Student: The target is an archaeal Toprim domain-containing protein: MGDHEKTQNRTKNNRLVADELRQHLHNMGESHILIIVEGFKDKKALANVGIANVFALDRMPLYKVVETVAKKATDCMILTDLDAEGKKLYARLNHDLQRHGVRVDNSFREFLFRHTSLRQIEGLDSYFKKI
The starting binder is: DIDYAKLTDAQIARIVAEFAAAMEAHGRSASPAQLAAVRAELRELRAEIREAGPEAELEAQSGFYGFLRDEFKMSWDAADDFGRRMDAVAQ

Tutor: All structures and binding outcomes here are computed predictions, not experimental measurements.

Student: The first design makes binder edits G83V and D87I. G83's backbone and D87 hydrogen-bond to target Y63, and D87 forms a salt bridge with target K64. What happens?

Tutor: It is inferior by the score, so the starting binder remains the template, our best so far. No reliable binding pose emerges. Lost polar contacts or crowding by valine could be responsible.

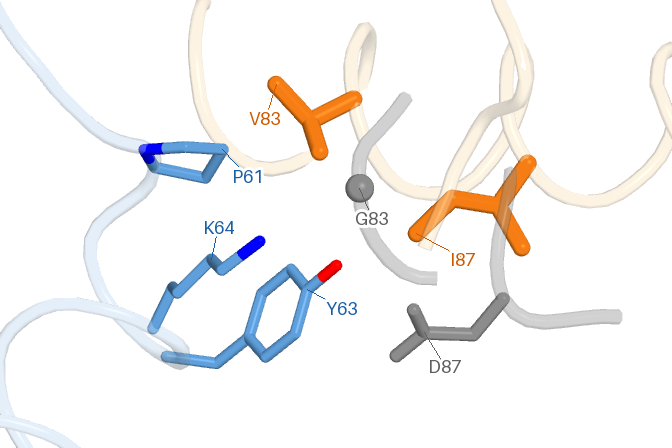
G83V and D87I near target P61, Y63 and K64, with old side chains gray, new ones orange and target residues blue. The close-ups each come from a single predicted structure, whose polar contacts are dashed; a bond that most other predictions lack is treated as absent in the text.

Student: What about Q61L and W76Y? Q61, in helix 3, touches target M60; W76, in helix 4, meets target L57, R59, L62 and L89.

Tutor: Far superior by the score, this becomes the template. Both positions keep their partners, while binder Y4 gains a hydrogen bond to target K64. Leucine may suit the nonpolar methionine, and tyrosine may fit more easily, but their contributions cannot be separated.

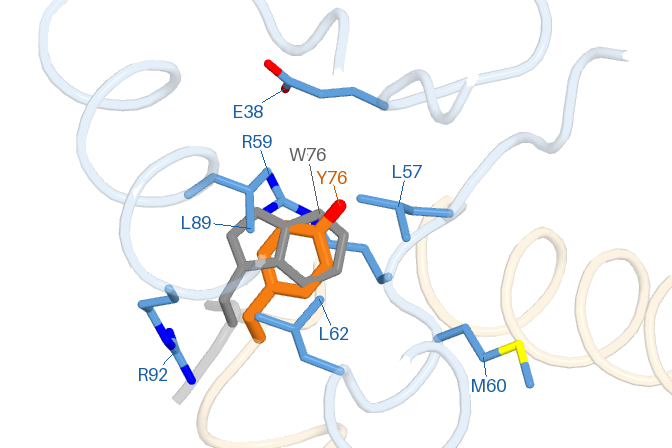
W76Y among target L57, R59, L62 and L89.

Student: And Y4E, D80Y and R84M? On the target, Y4 bonds to K64, D80 to R92 and L62's backbone, and R84 contacts Y63.

Tutor: That design is far inferior to the template by the score. Its placement is uncertain, possibly because several polar links are disturbed together.

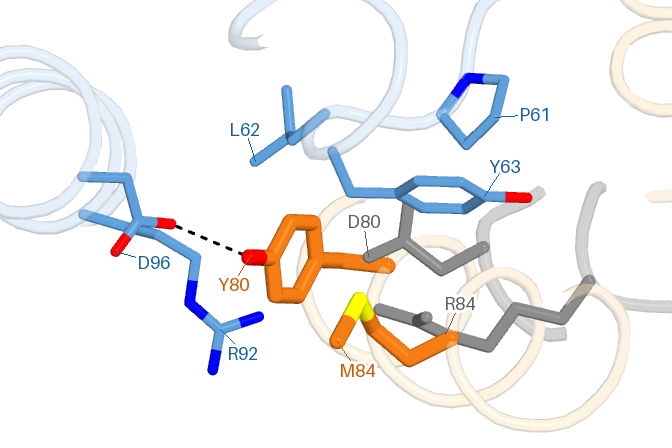
D80Y and R84M near target L62, Y63 and R92.

Student: How do R69N and A79S fare? R69 pairs with target D58 and lies against target R59; A79 touches target P61.

Tutor: They are superior by the score, and both carry forward. N69 still touches target R59, and S79 adds a hydrogen bond to that residue's backbone. This bond, or removing a positive charge beside R59, may outweigh the lost salt bridge.

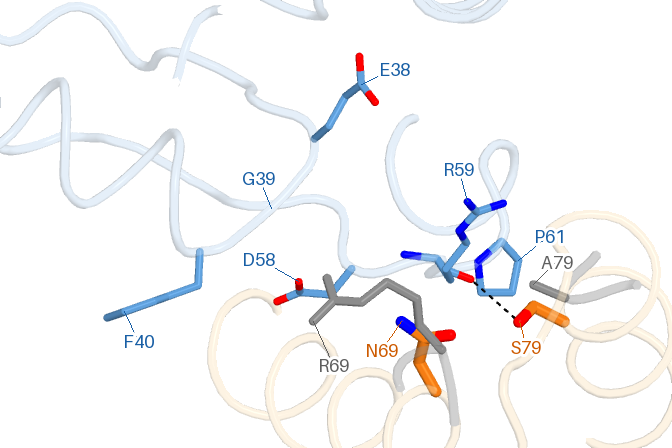
R69N and A79S beside target D58, R59 and P61.

Student: Next come E55D and N69Q. E55 grazes target K72, and N69 rests on target R59.

Tutor: By the score this is inferior, so the template stays. D55 has no stable partner, while Q69 hydrogen-bonds to target R59. The binder shifts and its L58 leaves target T68 and V69, perhaps costing more than the new bonds provide.

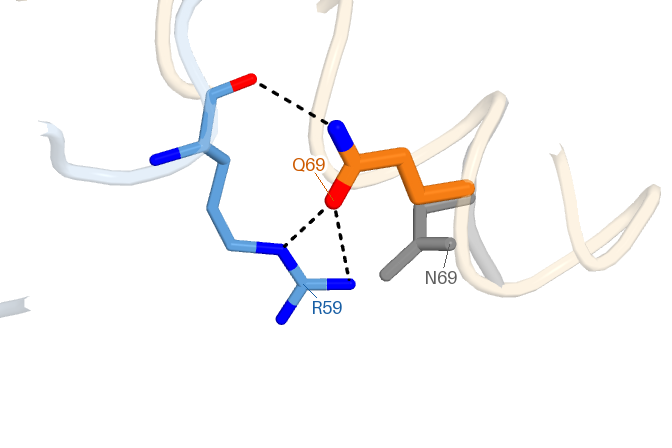
N69Q beside target R59, with the old binder overlaid on the new pose.

Student: What of E59D and D80T? E59 only brushes target K43, and D80 now leans on target Y63.

Tutor: The design is about level by the score, and the template is retained. D59 makes no lasting contact, and T80 still meets target Y63, suggesting that this contact needs no negative charge.

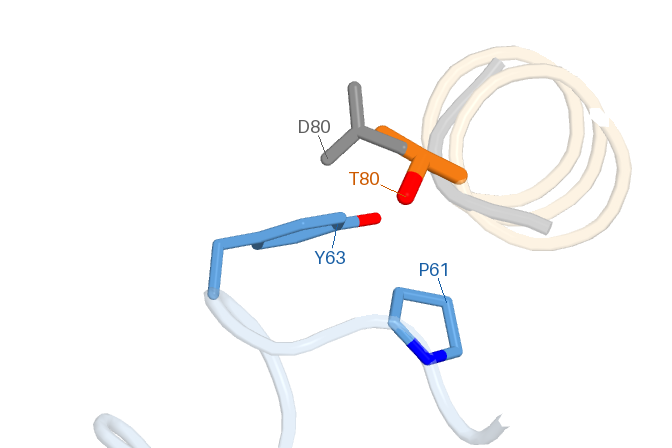
D80T near target P61 and Y63.

Student: And S62M with G83A? S62 touches target F55 and hydrogen-bonds to target A56's backbone; G83's backbone bonds to target Y63.

Tutor: This pair is inferior to the template by the score. M62 keeps F55, and A83 nestles against target P61, Y63 and K64, but both hydrogen bonds disappear. Extra nonpolar contact apparently fails to replace them.

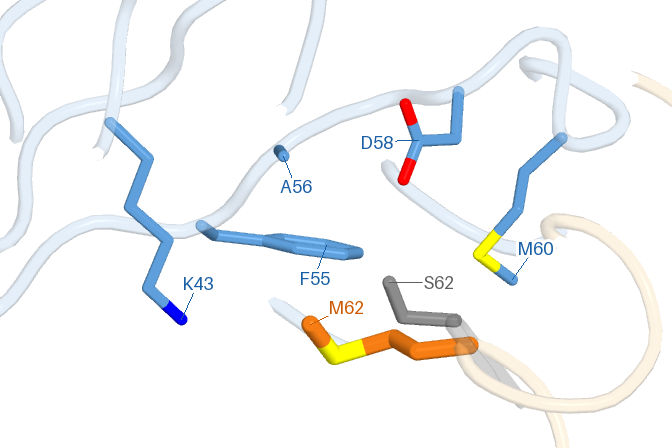
S62M near target K43, F55 and A56.

Student: How about D1Q, S62M and Y65A? D1 pairs with target K71, S62 meets target F55 and A56, and Y65 covers target M60 and P61.

Tutor: The result is far inferior by the score and is dropped. No convincing complex is predicted. Removing the tyrosine ring plausibly leaves a gap, though the other edits may contribute.

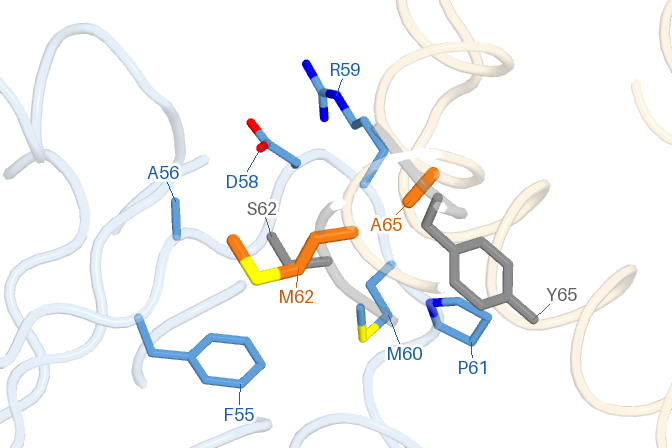
S62M and Y65A near target F55, A56, M60 and P61.

Student: Then M74A, Y76R and S79A? On the target, M74 skims R59, Y76 contacts R59, L62 and L89, and S79 bonds to R59's backbone.

Tutor: By the score, these are far inferior to the template. A74 and A79 make only glancing contact. R76 hydrogen-bonds to the backbone of target D58 and M60 but abandons the leucines. Losing that hydrophobic contact and serine's bond probably hurts.

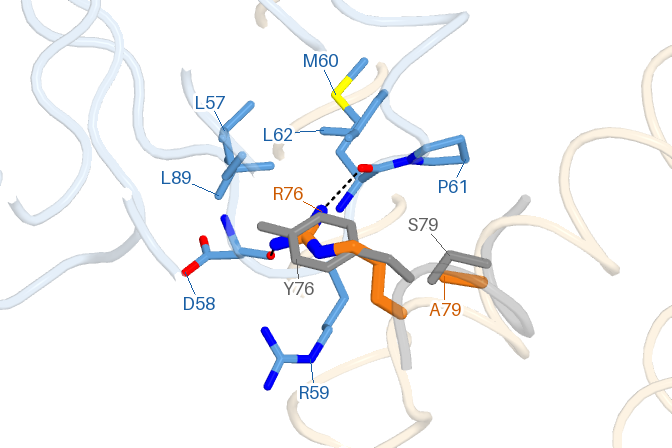
Y76R and S79A among target D58, R59, M60, L62 and L89.

Student: What happens with I2V, S62E and D80E? I2 grazes target K64, S62 contacts target F55 and A56, and D80 touches target Y63.

Tutor: The design is superior by the score and becomes the template. E62 keeps serine's contacts and adds a salt bridge to target K43, a plausible source of the gain, though not tested alone. V2 has no consistent partner, and E80 stays against Y63.

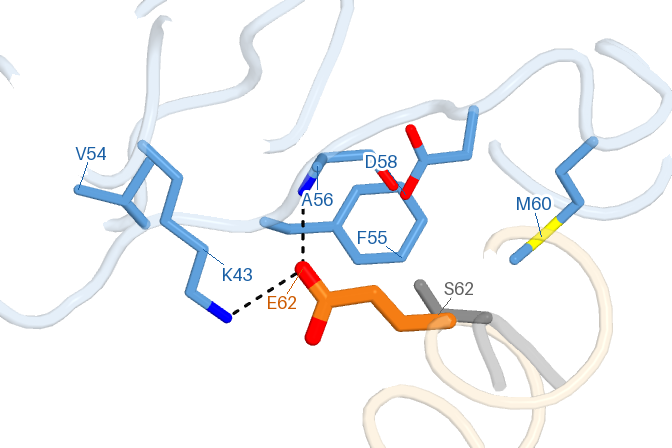
S62E near target K43, F55 and A56.

Student: Consider Y65I, S79I and R84L. Y65 lies on target M60 and P61, S79 bonds to target R59's backbone, and R84 contacts target Y63.

Tutor: Against the template, that is far inferior by the score, with no dependable pose. Isoleucine offers neither tyrosine's flat ring nor serine's hydroxyl, which may spoil the fit along this target loop.

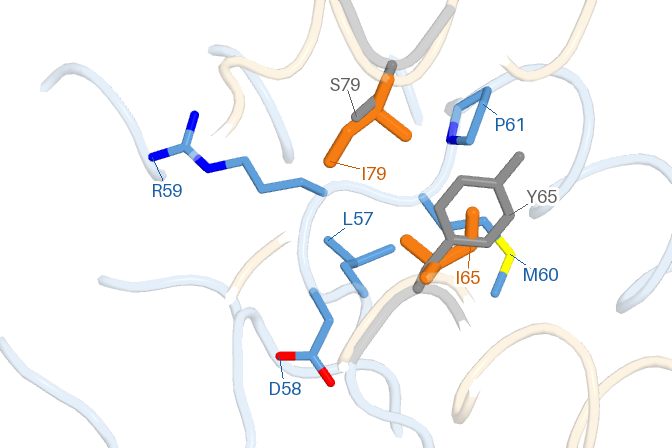
Y65I and S79I near target R59, M60 and P61, with the variant overlaid on the earlier pose.

Student: And E80I with D87P? E80 touches target Y63, while D87 bonds to target Y63 and K64.

Tutor: The template stays, as these are far inferior by the score. The binder cannot be placed reliably. Proline removes the carboxylate and may distort helix 4, although E80I could also matter.

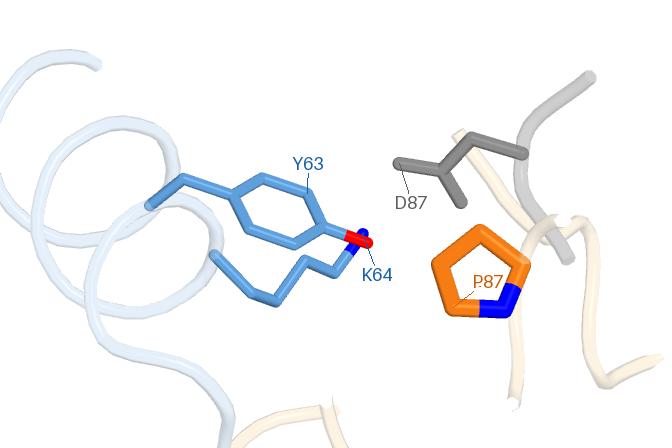
D87P beside target Y63 and K64.

Student: What about E57H, L58R and Y76D? On the target, E57 pairs with K71; L58 sits among L34, F55, T68, V69 and K72; and Y76 meets R59, L62 and L89.

Tutor: Far inferior by the score, this design is set aside. Its pose is unresolved, but putting charges into two largely hydrophobic patches is a likely cause.

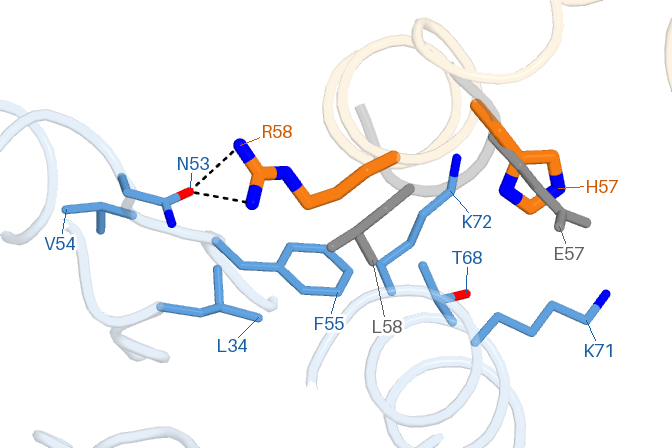
L58R and E57H near target L34, F55, T68 and K71.

Student: How do L58Y and S79A compare? L58 fills that patch around target F55, and S79 bonds to target R59's backbone.

Tutor: They are far inferior to the template by the score. Y58 keeps only target F55 and T68, and A79 loses the hydrogen bond. The ring may be too bulky, but either edit could drive the decline.

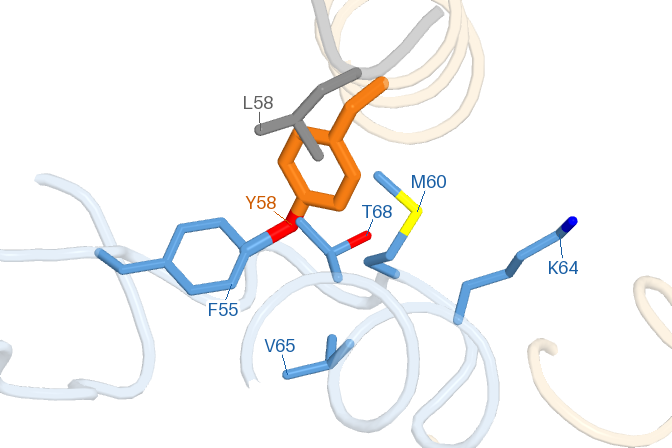
L58Y near target F55 and T68, with the old binder overlaid on the new pose.

Student: And E62L with S79V? E62 engages target K43, F55 and A56; S79 meets target R59 and P61.

Tutor: By the score, the pair is far inferior, leaving the template unchanged. L62 touches target M60 instead, and V79 retains only P61. Both sites seem to prefer polar bonds that these side chains cannot make.

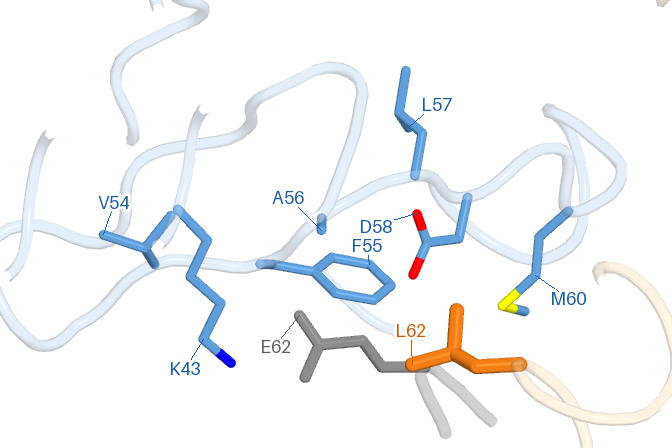
E62L near target K43, F55, A56 and M60.

Student: What about M23L, E62S and M74I? M23 has no regular target contact, E62 pairs with target K43, and M74 brushes target R59.

Tutor: This is inferior to the template by the score. L23 and I74 change little at the interface, while S62 keeps target F55 and A56 but loses the salt bridge. That supports a role for glutamate's charge without isolating it.

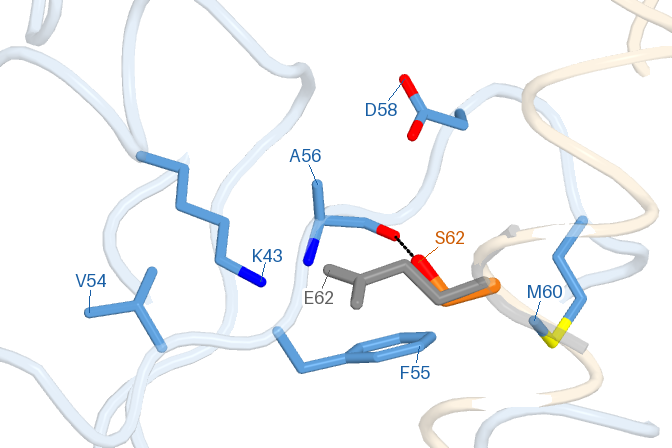
E62S near target K43, F55 and A56.

Student: Which design is best overall?

Tutor: The template carrying I2V, Q61L, S62E, R69N, W76Y, A79S and D80E. It is far superior to the start by the score, with a confidently predicted interface: DVDYAKLTDAQIARIVAEFAAAMEAHGRSASPAQLAAVRAELRELRAEIREAGPEAELEALEGFYGFLNDEFKMSYDASEDFGRRMDAVAQ

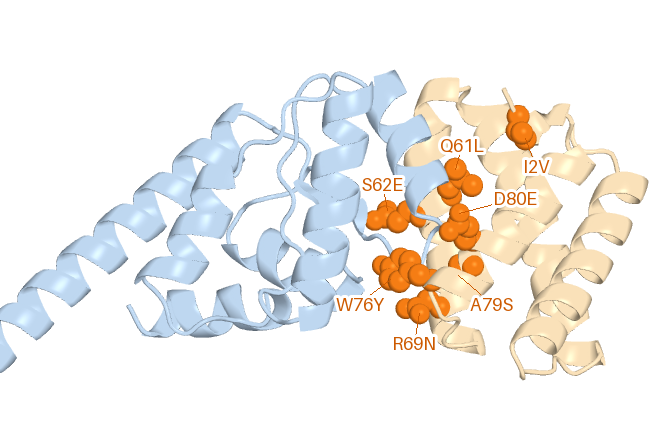
The final complex, with the target pale blue, the binder pale orange and side chains that differ from the start as orange spheres.

Student: So what does this target want from a binder?

Tutor: The predictions favor fitted hydrophobic contacts bordered by polar bonds, though grouped edits leave individual roles uncertain. In binder helix 3, that means leucine at 58 against target F55 and V69, leucine at 61 on target M60, and tyrosine at 65 over target M60 and P61. Glutamates at 57 and 62 pair with target K71 and K43, and a short, neutral asparagine at 69 sits beside target R59.

In helix 4, they favor tyrosine at 76 against target L62 and L89, and serine at 79 for target R59's backbone. Binder G83, R84 and D87 hold target Y63, with D87 also reaching K64, while position 80 appears more tolerant. Avoid charges at 58 or 76, a large ring at 58, losing the ring at 65, and nonpolar replacements at 62, 79 or 87.